# Antibody Fv against a thioredoxin-like fold domain: interface mutations, round by round

The target is a thioredoxin-like fold domain-containing protein from an Oscillospiraceae bacterium, possibly one domain of a longer chain. The binder is an antibody Fv, with heavy-chain residues marked H: and light-chain residues marked L:. Numbering is sequential along each chain, not Kabat.

Target sequence: MKKLKVFILKNCPYCIRAIAYINELVKENSAYADIEVEYIDERKDSAIADKYDYFYVPSFYIEEKKVFEGAIDKDGVRKILDKFI

Starting design, heavy chain then light chain: VH: EVQLVESGGGLVQPGGSLRLSCAASGFTSDRYLMHWVRQAPGKGLEWVASITSTGDFTYYADSVKGRFTISADTSKNTAYLQMNSLRAEDTAVYYCARTESTKPRSSDLYFHYWGQGTLVTVSS VL: DIQMTQSPSSLSASVGDRVTITCRASQDIDDSLAWYQQKPGKAPKLLIYSADTLQSGVPSRFSGSRSGTDFTLTISSLQPEDFATYYCQQYVHYGVIYTFGQGTKVEIK

Predicted starting complex, target first:
Amino acid sequence: MKKLKVFILKNCPYCIRAIAYINELVKENSAYADIEVEYIDERKDSAIADKYDYFYVPSFYIEEKKVFEGAIDKDGVRKILDKFI
Amino acid sequence: EVQLVESGGGLVQPGGSLRLSCAASGFTSDRYLMHWVRQAPGKGLEWVASITSTGDFTYYADSVKGRFTISADTSKNTAYLQMNSLRAEDTAVYYCARTESTKPRSSDLYFHYWGQGTLVTVSS
Amino acid sequence: DIQMTQSPSSLSASVGDRVTITCRASQDIDDSLAWYQQKPGKAPKLLIYSADTLQSGVPSRFSGSRSGTDFTLTISSLQPEDFATYYCQQYVHYGVIYTFGQGTKVEIK
């Protein structure tokens, strides 16, 4: 299973937008349907988040490698999802 | 003992280009951010761009996206700002600034160190 | 984006006066707020971080406080060298957008 980890905070508006873009893109393109997206809230899941080195949320990881962090637009999210195909 | 020194400012015509440099010396941390902040004459501070210490991730204010590019040469301890398609409203003193953080996920992202600034004037 | 509303835009005060400058964040930024001092022709200098923590070497007459989204910089007894413009800055780690207040120019009578 292909997995995307996304570190977030509950009330972060940039995280909310990124989640929405992921959902939209998965609906629009069946090539993304097999991508497992794991959302990790850095306050609720602090023990997990503490193992990762990032400055900003949202922060995106594929196979333990950070591929992006910070505010992202829909095209940026598409580029991340394209790494799975 | 630590120092940030900007260079490369000057007079340039609208539509022109200019490359700013920020040379860092005396710093020992390998976990940091570099920033460009500008101040138009008589105006306040405006964040422009940031880059992570690895050079892998760059961030821009909406006012400069697509025209400015931040980069770094870690072998020279230098950050750069390539400014293209310059406009009169880009006229400002450009400061480089640095955030140091020793902890993962640090929320201490304030700008601890600042250079003296370099003046960019965009005029016909 | 998170907006910082700083007030007043300017003030005049005498040496020895207590001076108060405020910033309001448009949303919750926790304690992720810094205050900078900028003297004419000079780069900004960090005074306070984490809303109320004094940077090393900054005189104790400077202090910061927070109430919800309202932040305050206080100079307890204004000195001649405190003539400057003061800026607040939010640095909450949401999305990498850094926002400064508009600045407060402090003039000595």

The structures and binding changes below are all a computational model's predictions; none of them was observed in an experiment.

## The starting design and how it sits

The modelled Fv covers a surface rich in aromatic residues, centered on target Phe55, Tyr56 and Val57, with acidic residues (Glu42, Asp50, Asp53) to one side.

On the heavy chain, H:Arg31 pairs with target Asp53, and H:Leu33 and H:Leu109 lie against Phe55 and Tyr56. H:Phe57 covers Lys66, Val67 and Phe68. H:Tyr59 touches Tyr56 and Glu69 and hydrogen-bonds to the backbone of Glu69. In CDR-H3, H:Arg105 forms salt bridges with Glu42 and Asp50.

On the light chain, CDR-L3 does most of the work. L:His93 hydrogen-bonds to target Glu42, and the backbones of L:His93 and L:Gly95 both bond to that of Val57. L:Tyr94 sits on Leu9, Cys12 and Tyr14, L:Val96 on Tyr56 and Gly70, and L:Ile97 on Tyr14. L:Tyr98 contacts Tyr56 and hydrogen-bonds to it.

Each round tested one set of mutations on the template, meaning the best design so far.

## Round 1: H:K103E/L:V96L

H:K103E in CDR-H3 with L:V96L in CDR-L3 was a poorer predicted binder, so the template stayed as it was. H:Lys103 had no steady contact with the target, while L:Val96 rested on target Tyr56 and Gly70. The model could not place either new side chain reliably. Leucine is as greasy as valine and only slightly larger, so the known contacts don't explain the drop.

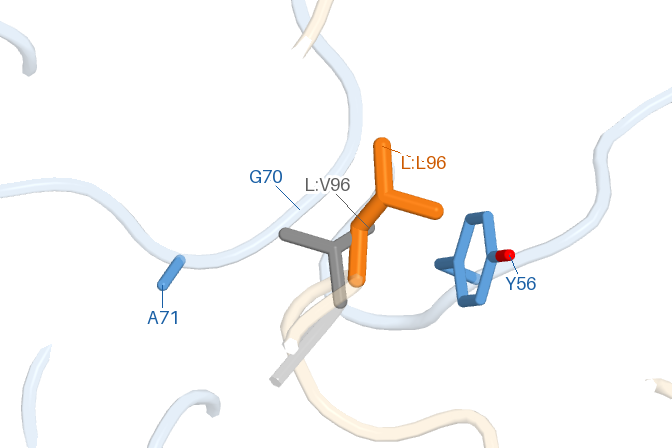
Close-up of L:V96L, with the old side chain in gray, the new one in orange and target residues Tyr56, Gly70 and Ala71 in blue. These views use one predicted model apiece and draw its polar contacts as dashes; some don't hold up in repeat predictions, and the text doesn't count them.

## Round 2: H:R105I/L:G95A

H:R105I in CDR-H3 plus L:G95A in CDR-L3 was computed to be unfavorable, and the template was kept. H:Arg105 had paired with target Glu42 and Asp50 and touched Ala49 and Tyr54; L:Gly95 had bonded backbone to backbone with Val57. No trustworthy placement came back for the mutants. Isoleucine has no charge to offer two acids, which probably hurt in this version of the loop, but L:G95A may share the blame.

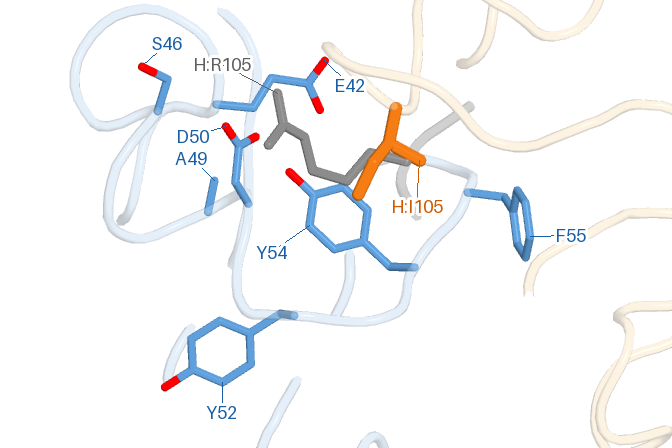
Close-up of H:R105I, with target residues Glu42, Asp50 and Tyr54 among those drawn.

## Round 3: H:F57L/H:R105Y/L:Y98F

The triple mutant H:F57L (CDR-H2), H:R105Y (CDR-H3) and L:Y98F (CDR-L3) was predicted to bind more weakly than the template, which went forward unchanged. H:Phe57 had covered target Lys66, Val67 and Phe68, H:Arg105 had paired with Glu42 and Asp50, and L:Tyr98 had hydrogen-bonded to Tyr56. The mutant contacts are unresolved. Each mutation removes something useful (an aromatic ring, a charge, a hydroxyl), and the round can't say which loss mattered most.

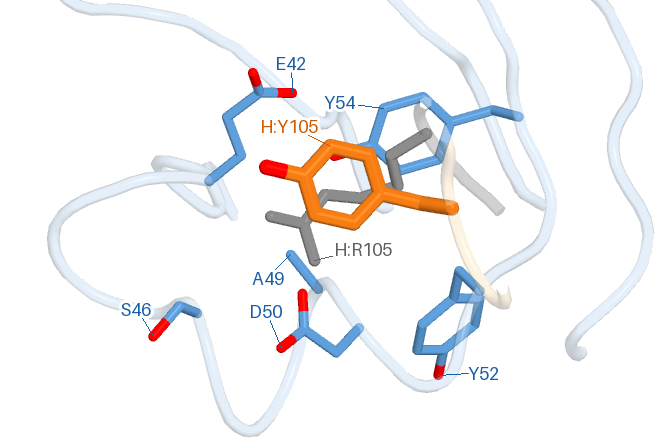
Close-up of H:R105Y, with target residues Glu42, Asp50 and Tyr54 among those drawn.

## Round 4: L:V96T/L:Y98L

Two CDR-L3 mutations, L:V96T and L:Y98L, together gave a poorer predicted binder, and the template held. L:Val96 had sat on target Tyr56 and Gly70, and L:Tyr98 had both touched Tyr56 and hydrogen-bonded to it. The model was unsure where the replacements go. Leucine has neither tyrosine's ring nor its hydroxyl, a likely cost next to Tyr56, though L:V96T can't be ruled out as a contributor.

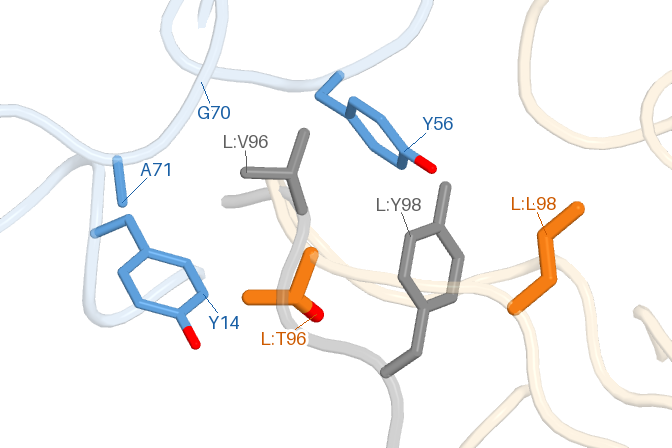
Close-up of L:V96T/L:Y98L, with target residues Tyr14, Tyr56, Gly70 and Ala71.

## Round 5: H:Y32R/H:F57Y/L:H93A

H:Y32R (CDR-H1), H:F57Y (CDR-H2) and L:H93A (CDR-L3) were jointly computed to be unfavorable, leaving the template in place. H:Tyr32 had only grazed target Phe55. H:Phe57 had covered Lys66, Val67 and Phe68, and L:His93 had contacted Glu42, Tyr56 and Val57. The new contacts could not be assigned. Alanine is too small and nonpolar to replace histidine's hydrogen bond to Glu42, which may account for part of the loss.

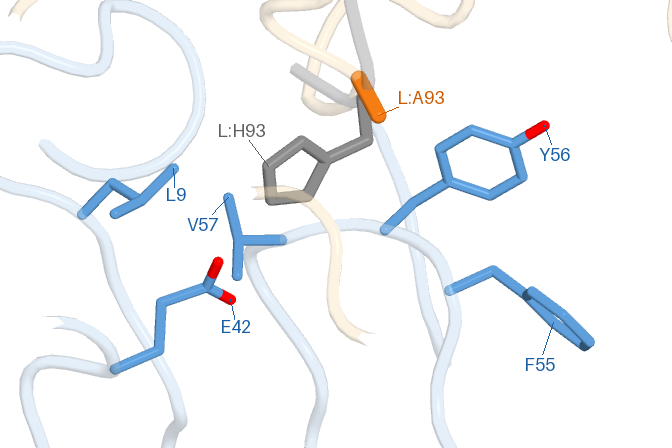
Close-up of L:H93A, with target residues Glu42, Tyr56 and Val57 among those drawn.

## Round 6: H:S106R/L:Y94V

H:S106R in CDR-H3 with L:Y94V in CDR-L3 was predicted to be about neutral, so the template did not change. H:Ser106 had brushed target Tyr54 and Phe55; the arginine formed a salt bridge with Asp50 instead. L:Tyr94 had covered Leu9, Cys12 and Tyr14; the valine kept Cys12 and Tyr14, lost Leu9 and reached Val57. A new charge pair may have offset the smaller light-chain side chain, but the two effects weren't separated.

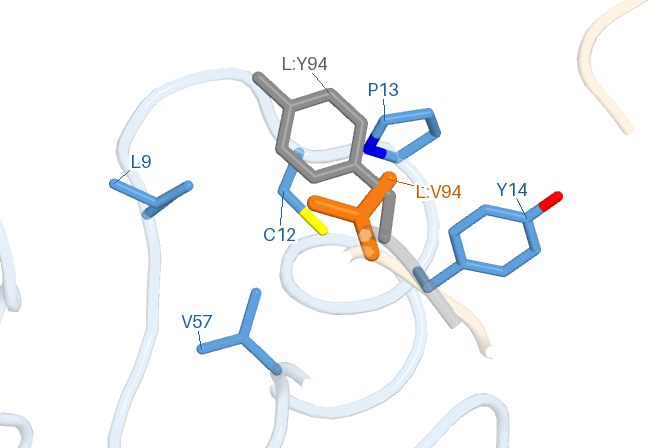
Close-up of L:Y94V, with target residues Leu9, Cys12, Pro13, Tyr14 and Val57.

## Round 7: H:S106P/L:H93Y

H:S106P in CDR-H3 and L:H93Y in CDR-L3 made a poorer predicted binder, and the template was retained. H:Ser106 had made only slight contact with target Tyr54 and Phe55, whereas L:His93 had hydrogen-bonded to Glu42 and touched Tyr56 and Val57. Neither mutant side chain could be positioned with confidence. Proline stiffens a loop and tyrosine is bulkier than histidine, so either could have disturbed the fit.

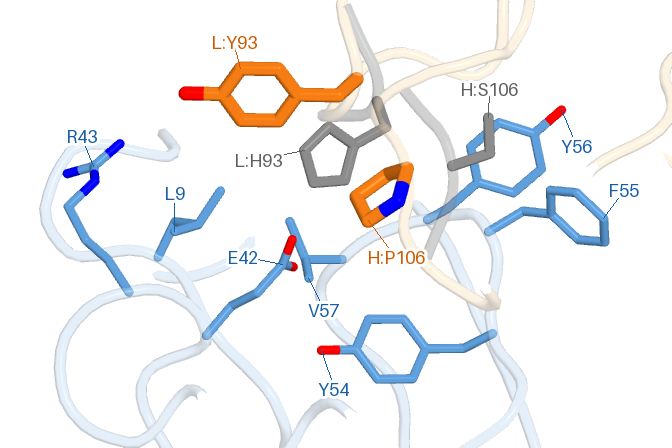
Close-up of L:H93Y/H:S106P, with target residues Glu42, Tyr54, Tyr56 and Val57 among those drawn.

## Round 8: H:Y59R/H:R105L

H:Y59R in CDR-H2 together with H:R105L in CDR-H3 was predicted to bind more weakly, and the template carried on. H:Tyr59 had touched target Tyr56 and Glu69 and bonded to the Glu69 backbone, while H:Arg105 had paired with Glu42 and Asp50. The mutant interface was not resolved. Leucine can't form those salt bridges, a plausible part of the loss, but the share due to H:Y59R is unknown.

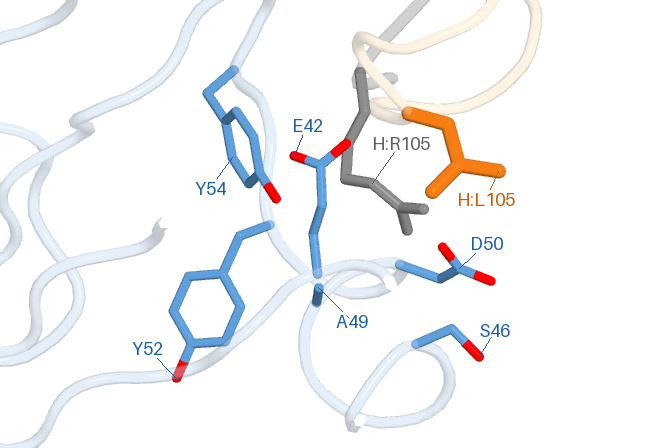
Close-up of H:R105L, with target residues Glu42, Asp50 and Tyr54 among those drawn.

## Round 9: L:Y94R/L:V96F

The CDR-L3 pair L:Y94R/L:V96F was a better predicted binder and became the new template. L:Tyr94 had covered target Leu9, Cys12 and Tyr14. L:Arg94 instead paired with Glu42, hydrogen-bonded to the backbone of Phe55, touched Tyr56 and bonded backbone to backbone with Val57. L:Phe96 kept Tyr56 and Gly70 and added Ala71. L:His93 moved from Glu42 and Tyr56 to Pro13 and Tyr14, and H:Leu109 lost Phe55. The charge pair with Glu42 probably helped, but the larger ring at L:96 may have too.

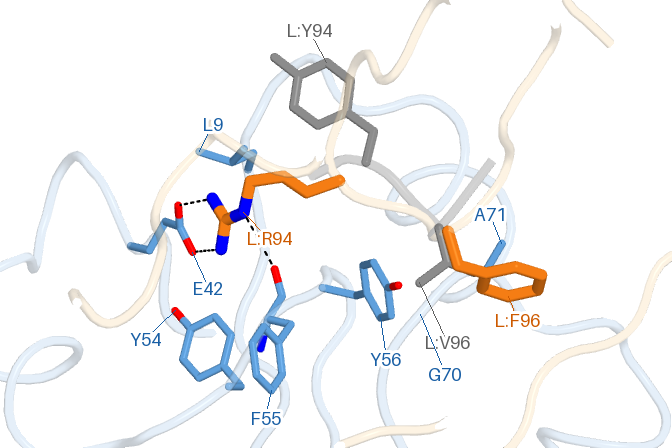
Close-up of L:Y94R/L:V96F, with target residues Glu42, Phe55, Tyr56 and Ala71 among those drawn.

## Round 10: L:R94Y/L:F96G/L:I97M

Three CDR-L3 mutations, L:R94Y, L:F96G and L:I97M, were together computed to be favorable and entered the template. L:Arg94 gave up its salt bridge with target Glu42, and the restored L:Tyr94 spread over Leu9, Asn11, Cys12, Pro13, Tyr14 and Val57. L:Gly96 only skimmed Tyr56, where the phenylalanine had also touched Gly70 and Ala71. L:Met97 kept Tyr14. L:His93 returned to Glu42, and H:Phe57 gained Glu69. Tyrosine's broad aromatic contact may outweigh the lost charge pair, but the gain belongs to the trio.

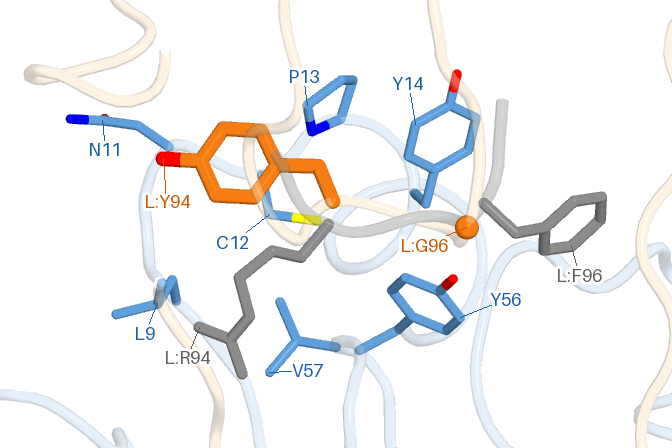
Close-up of L:R94Y/L:F96G, with target residues Leu9, Cys12, Pro13, Tyr14 and Tyr56 among those drawn.

## Round 11: H:R31Y/H:L109Q

H:R31Y in CDR-H1 with H:L109Q in CDR-H3 was predicted to bind far more weakly, and the template was left alone. H:Arg31 had paired with target Asp53, hydrogen-bonded to the backbone of Tyr54 and touched Phe55; H:Leu109 had rested on Tyr56. The model offered no reliable view of the replacements. Tyrosine lacks the positive charge for Asp53, and glutamine puts a polar group against an aromatic ring, so both changes look costly.

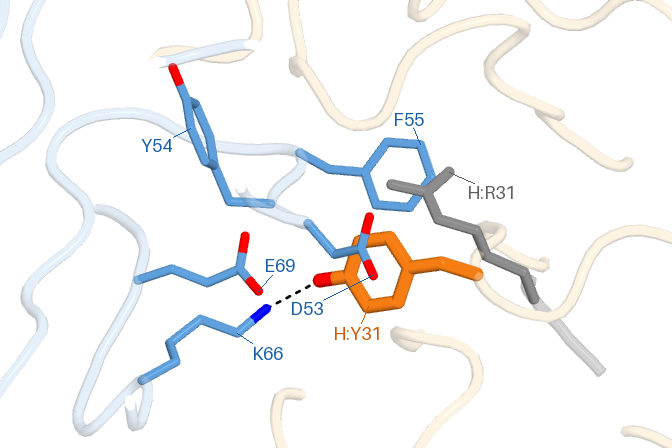
Close-up of H:R31Y, with target residues Asp53, Tyr54 and Phe55 among those drawn.

## Round 12: H:P104K/H:S106N

The CDR-H3 pair H:P104K/H:S106N was predicted to bind more tightly and was carried forward. H:Pro104 had touched target Asp53; H:Lys104 stayed there and gained a backbone-to-backbone hydrogen bond with Tyr54, while H:Arg105 lost its own. H:Asn106 made only slight contact with Tyr54, much as serine had with Phe55. A positive charge near Asp53 is the likeliest help, though H:S106N was not tested alone.

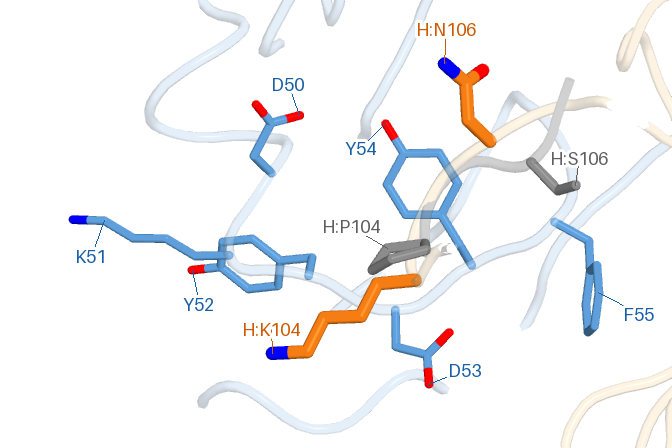
Close-up of H:P104K/H:S106N, with target residues Asp50, Asp53, Tyr54 and Phe55 among those drawn.

## Round 13: H:R105D/H:H112E

H:R105D and H:H112E, both in CDR-H3, formed a better predicted binder and became the template. H:Arg105 had paired with target Glu42 and Asp50, yet H:Asp105 scarcely met Glu42. Position H:112 had no steady contact before or after. The gains came next door: the H:Asn106 side chain now hydrogen-bonded to the backbones of Tyr54 and Phe55 and touched Phe55. H:Lys104 lost its Asp53 contact and its backbone bond with Tyr54. Charge alone would argue against aspartate here, so the benefit may lie in the loop resettling around H:Asn106.

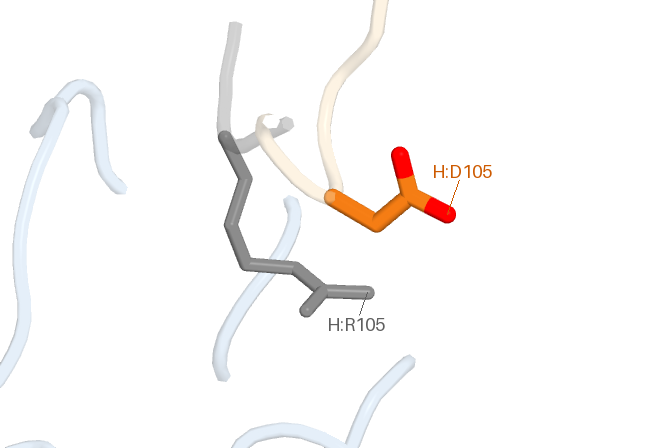
Close-up of H:R105D, with the old binder laid onto the new pose and no target residue close enough to be drawn.

## Round 14: H:Y59V/H:K104R

H:Y59V in CDR-H2 and H:K104R in CDR-H3 were jointly computed to be unfavorable, and the template stayed. H:Tyr59 had touched target Tyr56 and Glu69 and bonded to the Glu69 backbone; valine kept only Tyr56. H:Arg104 preserved lysine's hydrogen bond to the Asp50 backbone and also touched Asp50. L:Met97 gained Ala71. Since position 104 kept its bond, the missing tyrosine hydroxyl is the likelier cause.

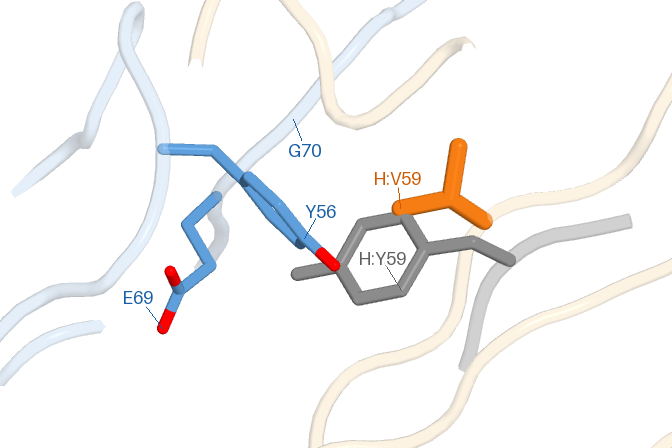
Close-up of H:Y59V, with target residues Tyr56, Glu69 and Gly70.

## Round 15: H:L33V/H:F57L

H:L33V in CDR-H1 plus H:F57L in CDR-H2 was a far poorer predicted binder, and the template was kept. H:Leu33 had touched target Phe55 and Tyr56, and valine held only Phe55. H:Phe57 had covered Lys66, Val67, Phe68 and Glu69, and leucine held only Glu69. Both side chains became smaller and lost contact, which fits the large drop without dividing it between them.

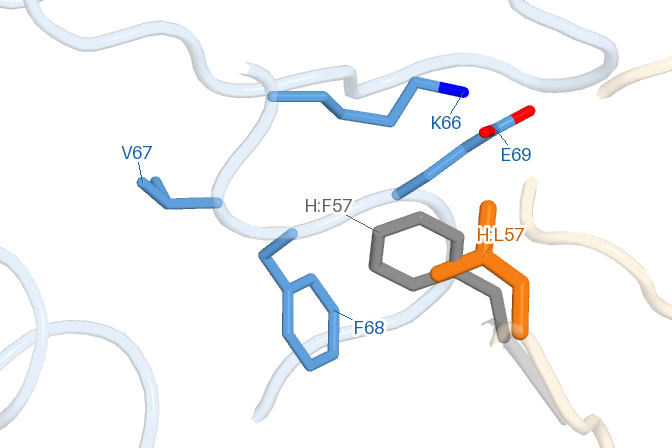
Close-up of H:F57L, with target residues Lys66, Val67, Phe68 and Glu69.

## Round 16: H:F57V/L:D30E

H:F57V in CDR-H2 with L:D30E in CDR-L1 was predicted to bind more weakly, so the template did not move. H:Phe57 had covered target Lys66, Val67, Phe68 and Glu69, and valine kept Glu69 alone. L:Glu30 preserved aspartate's salt bridge with Arg43, and H:Tyr59 gained Gly70. With the charge pair intact, the loss of the aromatic ring at H:57 is the likelier cause.

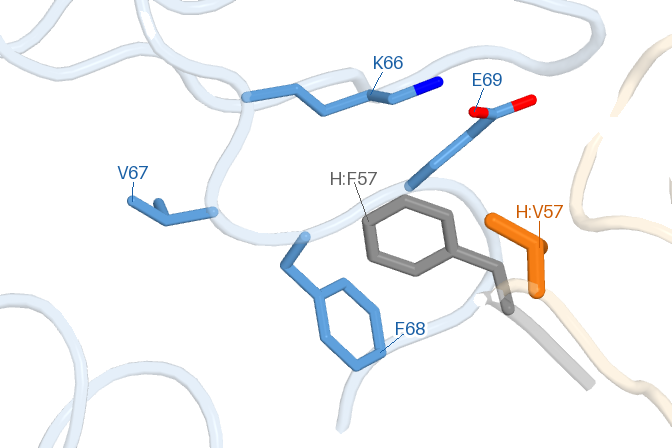
Close-up of H:F57V, with target residues Lys66, Val67, Phe68 and Glu69.

## Round 17: H:D105G/H:L109F

H:D105G and H:L109F, both in CDR-H3, were together computed to be strongly unfavorable, and the template remained. H:Gly105 grazed target Glu42 just as aspartate had. H:Leu109 had rested on Tyr56, while the phenylalanine moved to Phe55. H:Asn106 lost its hydrogen bonds to the backbones of Tyr54 and Phe55 along with its Phe55 contact, and H:Lys104 picked up Tyr52. Glycine's flexibility or phenylalanine's bulk could each have upset the loop.

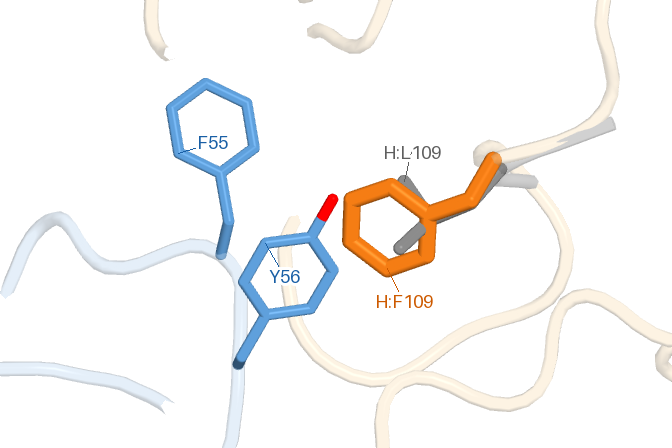
Close-up of H:L109F, with target residues Phe55 and Tyr56.

## Round 18: L:H93I/L:Y94I

L:H93I and L:Y94I, neighbors in CDR-L3, made a far poorer predicted binder, and the template was unchanged. L:Ile93 kept the backbone bond with target Val57 and touched Leu9 and Glu42, but lost histidine's hydrogen bond to Glu42 and its Tyr56 contact. L:Ile94 held Cys12 and Tyr14 and gave up Leu9, Asn11 and Pro13. H:Leu109 gained Phe55. Isoleucine supplies neither histidine's polarity nor tyrosine's ring, which probably explains the loss.

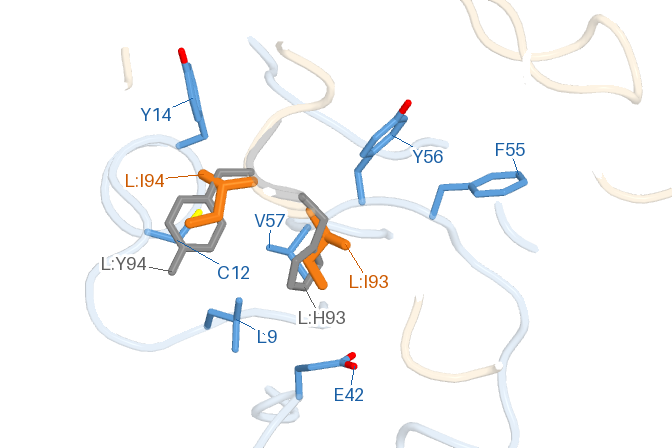
Close-up of L:H93I/L:Y94I, with target residues Leu9, Cys12, Tyr14, Glu42 and Tyr56 among those drawn.

## The final design

The best design was the template set in round 13. It differs from the start by H:P104K/H:R105D/H:S106N/H:H112E and L:V96G/L:I97M, with L:94 back to its original tyrosine. It is a far better predicted binder than the starting design, and its modelled interface is confident.

Final design, heavy chain then light chain: VH: EVQLVESGGGLVQPGGSLRLSCAASGFTSDRYLMHWVRQAPGKGLEWVASITSTGDFTYYADSVKGRFTISADTSKNTAYLQMNSLRAEDTAVYYCARTESTKKDNSDLYFEYWGQGTLVTVSS VL: DIQMTQSPSSLSASVGDRVTITCRASQDIDDSLAWYQQKPGKAPKLLIYSADTLQSGVPSRFSGSRSGTDFTLTISSLQPEDFATYYCQQYVHYGGMYTFGQGTKVEIK

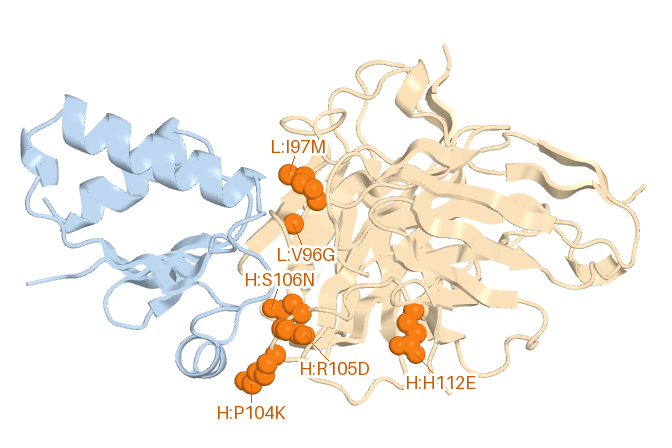
The whole final complex, with the target in pale blue, the binder in pale orange and the side chains that differ from the start as orange spheres.

## What this target wants from a binder

The predictions favor a broad, mostly aromatic and greasy contact with a few well-placed polar groups. Most mutations were tested in groups, so these lessons are tendencies.

On the heavy chain, position 57 favors phenylalanine over target Lys66 to Glu69; leucine, valine and tyrosine all came in losing combinations. Position 59 favors tyrosine, which adds a hydrogen bond to the Glu69 backbone. Leucine looks best at 33 and 109, against Phe55 and Tyr56, and arginine at 31 suits Asp53.

In CDR-H3, the predictions favor asparagine at 106, bonded to the backbones of Tyr54 and Phe55, with lysine at 104. Position 105 depends on its surroundings: uncharged replacements for arginine lost in the original loop, yet aspartate was part of a gain once lysine and asparagine were in place.

On the light chain, histidine at 93 is favored for its bond to Glu42; alanine, tyrosine and isoleucine all appeared in losing sets. Tyrosine at 94 suits the patch from Leu9 to Tyr14, although arginine also took part in a gain. Tyrosine at 98 and glycine at 95 are best left alone. Position 96 gives no simple rule, since both phenylalanine and glycine featured in gains.

What to avoid, on these predictions, is trimming the aromatic residues at H:57 and H:59, putting a polar group at H:109, or replacing L:His93 with a purely greasy side chain.